# Editing a minibinder against an acyl-ACP thioesterase

The starting design is a 94-residue minibinder that sets two helices and the loop between them against an acyl-ACP thioesterase from Gammaproteobacteria. All structures and outcomes here are computed, and none has been checked by experiment.

Target: MNNYHFPIQVVAADIDEMGHVNNARYVNWMQDAATAHWVNITSAQQRSNYLWVVRRHQIDYLRPALMGDALVCQTWVDNCRGALCTRHYRITRGEELLLRAYSQWCMIGNINKQARPMRIPKDIVALFAKAP

Starting binder: MKIKISEDEAEAVLFFIEGPGVDVDNLSDEAYNRGEKIALIILDKFEKASEEKKKKFDDVLASNITIVGPLQIEVSKEGVKKVAKFLEKFLEEN

Backbone model:
Amino acid sequence: MNNYHFPIQVVAADIDEMGHVNNARYVNWMQDAATAHWVNITSAQQRSNYLWVVRRHQIDYLRPALMGDALVCQTWVDNCRGALCTRHYRITRGEELLLRAYSQWCMIGNINKQARPMRIPKDIVALFAKAP
Amino acid sequence: MKIKISEDEAEAVLFFIEGPGVDVDNLSDEAYNRGEKIALIILDKFEKASEEKKKKFDDVLASNITIVGPLQIEVSKEGVKKVAKFLEKFLEEN
């Protein structure tokens, strides 16, 4: 499984009036990690052919992140099924698990001159499955 | 082409034609994969159809689905049944 590690530095703009990271900010970090992983394993030519639309996020907020925390978002993709796949996320502070999540993503391609769900190509599935 | 299309296969066809908002999570792999193949055949025949046939196709889908956002639709169980029968007829006639 291709596992990607995305570093995150918590800054003042991330903090709400409760002194914790705003819950919506975690979704932005998940999206940033997903994008970084996708860019890391693909070429620009591959990326020009495909788009992704999220269908669902499921997020467990286990522990709050705090001002000044250095976090890592670990992310990987599995369960590719036609146009759909599952992306997983774990955000940690050292050994502490702060967030566990998954998203269902749909690949979009040009099918008969329109943007439509498209079966994830075997070479892309292989990139997600390949151990670093 | 004369084939039967189940309600589950029609849902898969709608997913691949209309967008990722159609709920396909509980479909068997067989229905999902067959629905994909059927959708590609339908899109090919639709592309080659007259403008009159394209409009009729679009009108039938519009009568049985609700567009709720970009790449998102809602369809009732009854709507899926009607779409399945229409798609069977479309394939037989084209």

Binder Phe15, Phe16 and Pro20 gather around target Pro117, while binder Tyr32 lies against target Arg81 and Gly82. Binder Asp25, Asp29 and Glu36 form salt bridges with target arginines. All edits are to the binder, and the starting design is the first lead.

## Design 1

Problem: What does Phe16Tyr + Asn33Asp do?

Solution: It gives a large predicted gain and becomes the current lead. Tyr16 keeps the contact with target Pro117 and adds a hydrogen bond to the target's Ala83 backbone, plausibly through its hydroxyl. Asp33 trades a hydrogen bond with target Arg119 for a salt bridge with Arg81. Either edit could account for the gain.

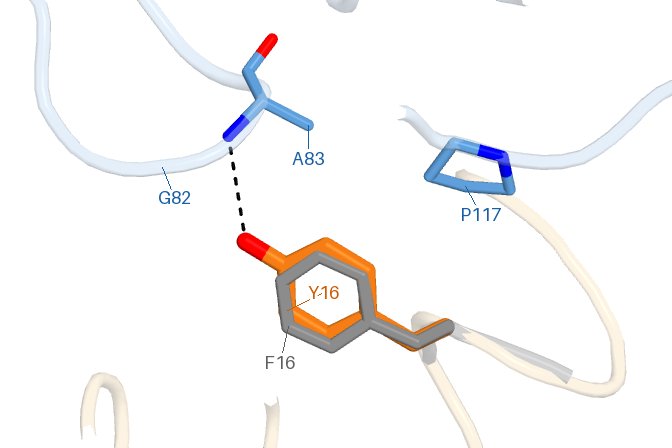
Phe16Tyr near target Gly82, Ala83 and Pro117, with the old side chain gray, the new one orange and target residues blue. Throughout, dashed lines are the polar contacts of just the one model drawn; a bond that most other predictions lack is treated as absent in the text.

## Design 2

Problem: How does Asp25Glu + Asp29Gln fare?

Solution: The pair is predicted to be very harmful, leaving no reliable pose. Asp25 pairs with target Arg55 and Arg56, and Asp29 with Arg81. Lengthening one acid and neutralizing the other may upset these salt bridges.

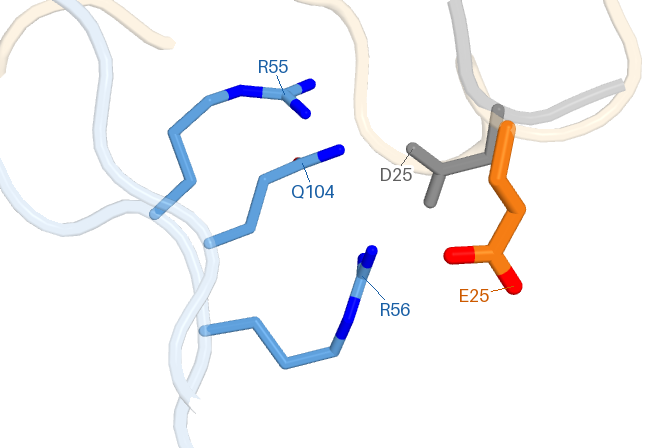
Asp25Glu overlaid on the earlier pose, near target Arg55, Arg56 and Gln104.

## Design 3

Problem: What comes of Tyr16Trp + Asp25Ser + Gln72Glu?

Solution: It is predicted to be harmless but no better, so the current lead stays. Trp16 loses the hydrogen bond but spreads onto target Gly82, Met118 and Arg119. Ser25 gives up its salt bridges, and position 72 still makes no lasting contact. Gains and losses may cancel.

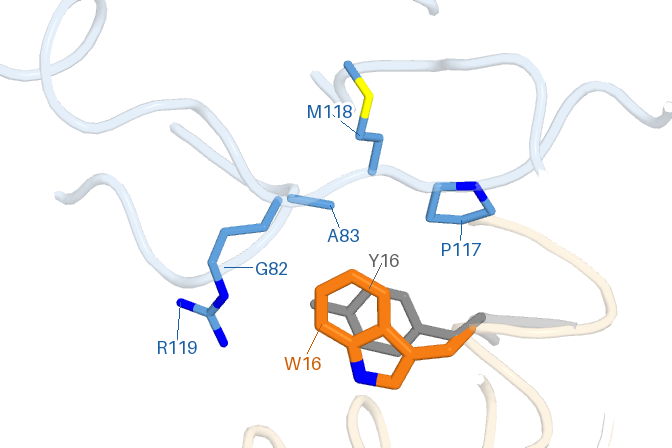
Tyr16Trp near target Gly82, Ala83, Pro117, Met118 and Arg119.

## Design 4

Problem: What about Tyr16Ser + Pro20Ser + Leu43Arg?

Solution: A large predicted loss follows, with uncertain docking. The serines remove rings that cover target Pro117 and, for Pro20, Cys106 and Ile108. Arg43 also puts positive charge where leucine meets target Arg116.

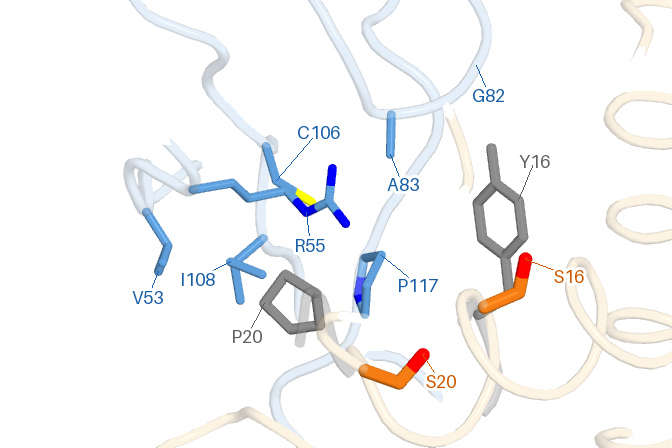
Pro20Ser and Tyr16Ser overlaid on the earlier pose, near target Ala83, Ile108 and Pro117.

## Design 5

Problem: How does Phe15His + Asp33Glu + Leu43Arg compare?

Solution: It is predicted to be very harmful, and no clear pose emerges. Histidine may be too polar for Phe15's place against target Leu84, Cys106 and Pro117. The longer acid at 33 or the charge at 43 could also contribute.

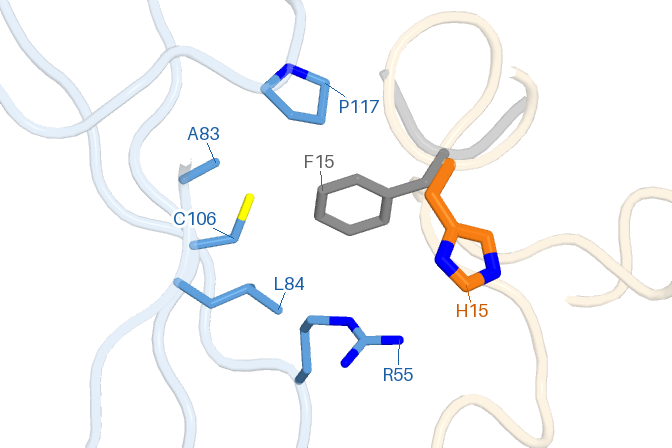
Phe15His overlaid on the earlier pose, near target Leu84, Cys106 and Pro117.

## Design 6

Problem: What does Glu47Gln + Leu71Val change?

Solution: The predicted loss is large. Gln47 still rests against target Asn112, but the shorter Val71 no longer holds contact with target Val53. That lost nonpolar contact is a plausible cause, though the charge at 47 disappears too.

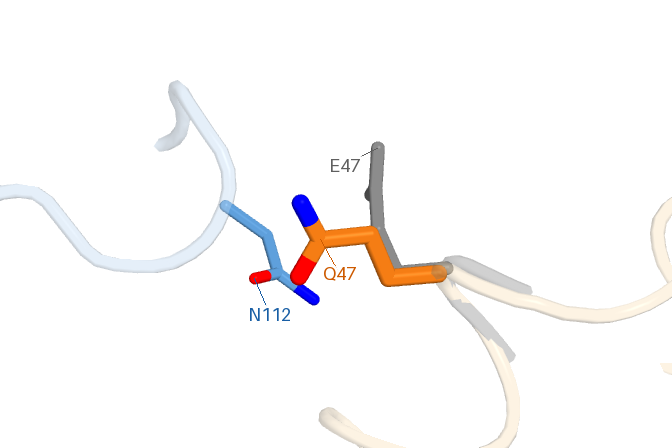
Glu47Gln near target Asn112.

## Design 7

Problem: What follows from Glu47Asp + Ile65Val + Val68Lys?

Solution: The set is predicted to be helpful, and all three edits join the current lead. Asp47 only grazes target Asn112, and positions 65 and 68 make no lasting target contact before or after. The contacts do not explain the gain.

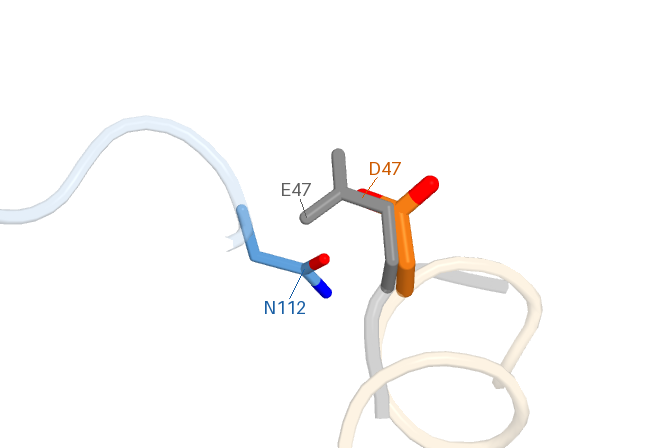
Glu47Asp near target Asn112.

## Design 8

Problem: How does Asp23Val + Tyr32Glu + Asp44Glu perform?

Solution: It brings a large predicted loss and no dependable pose. Positions 23 and 44 only brush the target, so suspicion falls on Tyr32. Glutamate is unlikely to reproduce its ring contacts and its hydrogen bonds to the target backbone at Arg81 and Ala83.

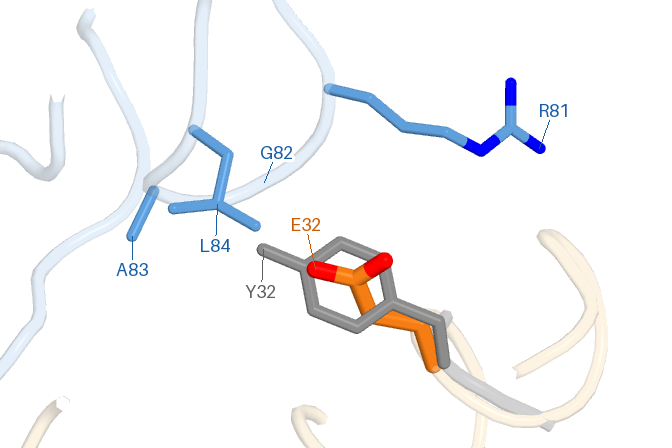
Tyr32Glu overlaid on the earlier pose, near target Arg81, Gly82, Ala83 and Leu84.

## Design 9

Problem: What happens with Tyr16Phe + Asp44Asn?

Solution: This is predicted to be harmful. Phe16 keeps target Pro117 but loses Ala83, and binder Asp33 loses its salt bridge. Position 44 remains marginal, which suggests that the tyrosine hydroxyl is useful.

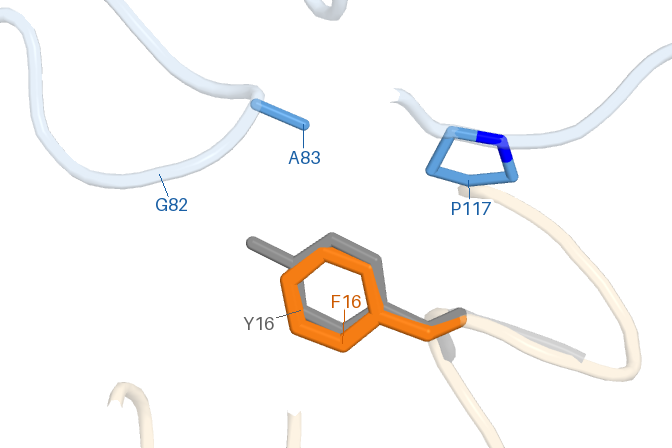
Tyr16Phe near target Gly82, Ala83 and Pro117.

## Design 10

Problem: Where does Ile17Tyr + Glu36Val lead?

Solution: To a large predicted loss, with the placement unresolved. Valine cannot keep Glu36's salt bridge with target Arg119. A bulky tyrosine might also disturb the hydrogen bond from Ile17's backbone to target Arg116.

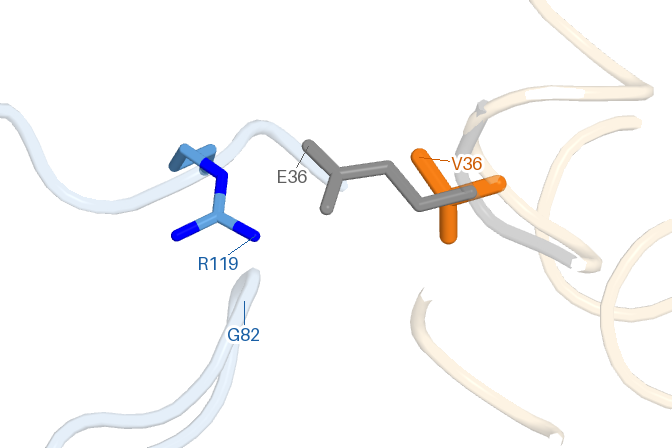
Glu36Val overlaid on the earlier pose, near target Gly82 and Arg119.

## Design 11

Problem: What is the effect of Phe15Tyr + Asp23Glu?

Solution: The pair is predicted to be very harmful, and docking becomes doubtful. Asp23 only skims target Arg55, making position 15 the likelier cause. Its mostly nonpolar surroundings may offer a hydroxyl neither room nor a partner.

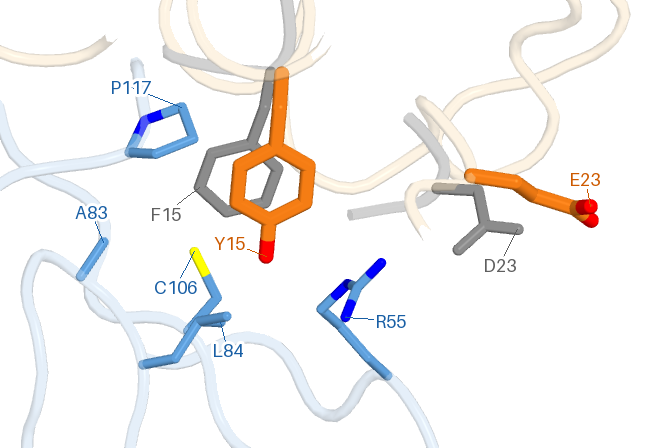
Phe15Tyr and Asp23Glu overlaid on the earlier pose, near target Arg55, Leu84 and Cys106.

## Design 12

Problem: How does Phe15Lys + Tyr16Arg + Leu43Val turn out?

Solution: The result is a large predicted loss without a settled pose. The aromatic rings against target Pro117 give way to positive side chains, probably a poor match for this arginine-rich face. Val43 also has less reach toward target Arg116.

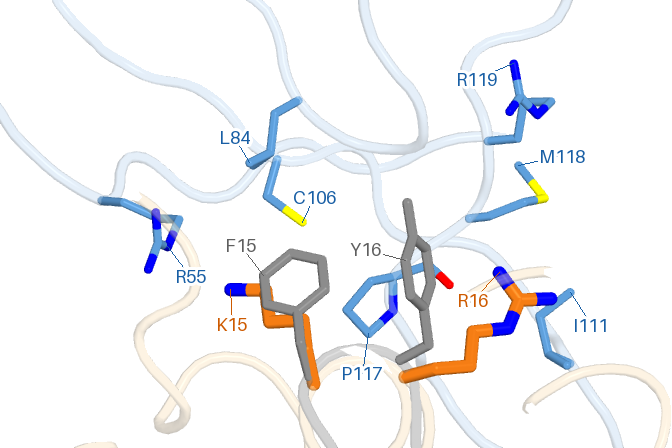
Phe15Lys and Tyr16Arg overlaid on the earlier pose, near target Arg55, Pro117 and Arg119.

## Design 13

Problem: What does Asp29Lys + Leu43Gln bring?

Solution: A large predicted loss, with no trustworthy placement. Lys29 puts a like charge where aspartate pairs with target Arg81, and Gln43 makes the contact with target Arg116 more polar. Either could be responsible.

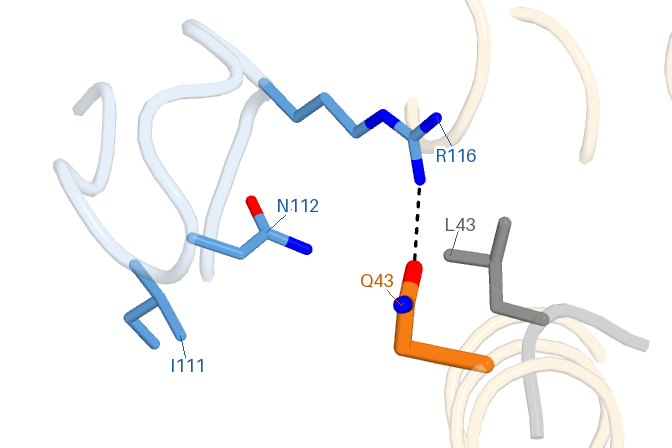
Leu43Gln near target Ile111, Asn112 and Arg116.

## Design 14

Problem: What becomes of Asp25Ser + Asp29Gln + Glu36Gln?

Solution: It is predicted to be very harmful, and the pose is uncertain. These edits remove acids that pair with target Arg55, Arg56, Arg81 and Arg119. Design 3 tolerates Ser25, which points to positions 29 and 36 or to the combined loss of charge.

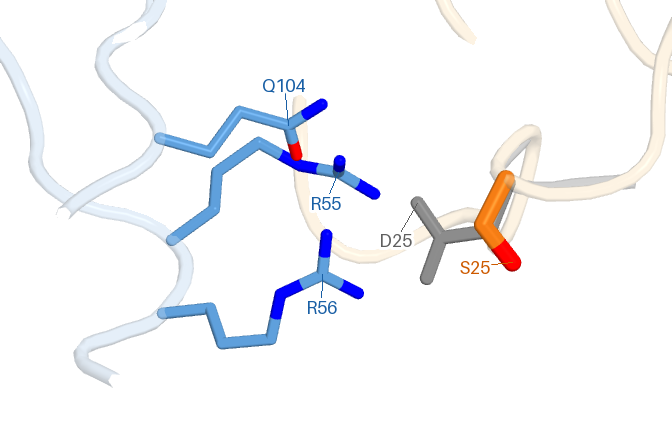
Asp25Ser overlaid on the earlier pose, near target Arg55, Arg56 and Gln104.

## Design 15

Problem: How does Asp25Glu + Leu71Asn do?

Solution: It yields a predicted loss. Glu25 keeps the salt bridge with target Arg56 but not Arg55. Asn71 exchanges nonpolar contact with target Val53 for a hydrogen bond to the Val54 backbone, and binder Asp33 loses its salt bridge. The new bond apparently does not compensate.

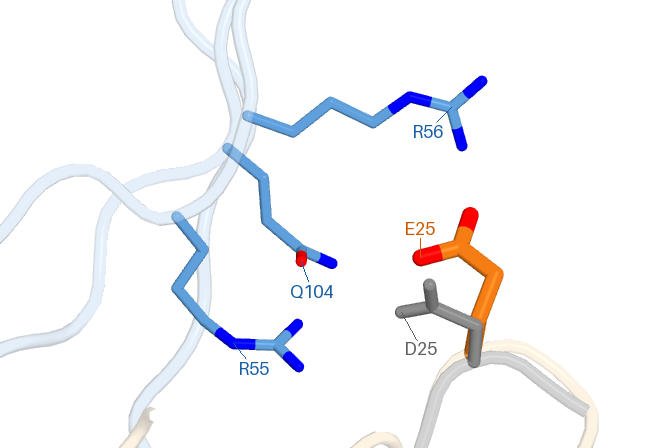
Asp25Glu near target Arg55, Arg56 and Gln104.

## Design 16

Problem: What results from Phe15Leu + Val24Asp + Tyr32His?

Solution: The set is predicted to be very harmful, giving no convincing pose. The smaller Leu15 and His32 may underfill their sites around target Ala83 and Leu84, while Asp24 brings charge near that same leucine.

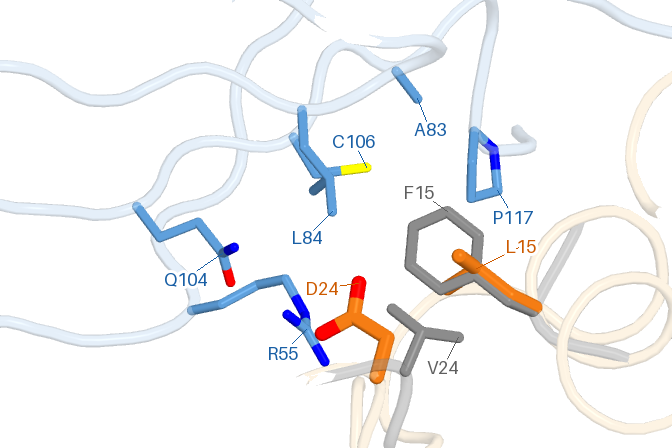
Phe15Leu and Val24Asp overlaid on the earlier pose, near target Arg55, Ala83 and Leu84.

## Design 17

Problem: What about Asn26Ser + Asp33Asn?

Solution: The predicted loss is large and the docking unreliable. Asn33 cannot form Asp33's salt bridge with target Arg81, and Asn26 has no lasting contact to lose. Yet the starting design docks with Asn33, so contacts explain this only partly.

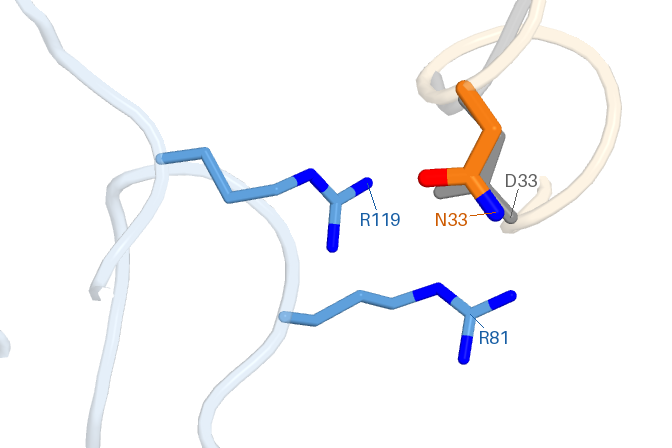
Asp33Asn overlaid on the earlier pose, near target Arg81 and Arg119.

## Design 18

Problem: How does Asp25Glu + Leu43Met fare?

Solution: It is predicted to be very harmful, with no firm placement. Glu25 still docks in Design 15, so flexible methionine may be a poor substitute for leucine against target Arg116, at least in this combination.

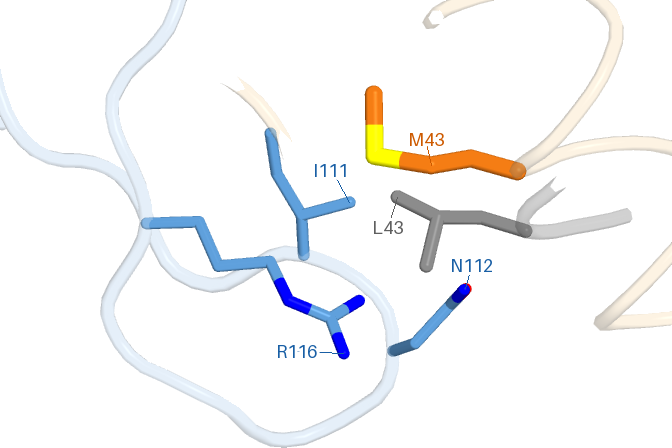
Leu43Met near target Ile111, Asn112 and Arg116.

## The final design

Design 7 is the best overall, with a confidently modelled interface and a large predicted gain over the start. It carries Phe16Tyr + Asn33Asp + Glu47Asp + Ile65Val + Val68Lys.

Final binder: MKIKISEDEAEAVLFYIEGPGVDVDNLSDEAYDRGEKIALIILDKFDKASEEKKKKFDDVLASNVTIKGPLQIEVSKEGVKKVAKFLEKFLEEN

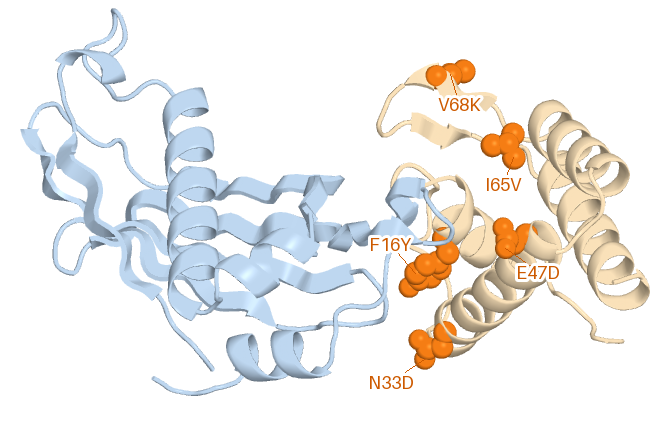
The final complex, with the target pale blue, the binder pale orange and side chains that differ from the start as orange spheres.

## What this target wants

The predictions favor a nonpolar center around target Leu84, Cys106 and Pro117, covered by binder Phe15, Pro20 and a large aromatic at 16. Tyrosine suits positions 16 and 32, where it can also hydrogen-bond to the target's backbone. At the edges, they favor leucine at binder 43 and 71, against target Arg116 and Val53.

Around this center, the predictions favor acids: binder Asp29 and Asp33 for target Arg81, Glu36 for Arg119 and, less strictly, Asp25 for Arg55 and Arg56. They disfavor shrinking the central rings, making position 15 polar, neutralizing the acids at 29, 33 and 36, and placing positive charge near the target's arginines. Every design combines edits, so each single-position preference remains an inference.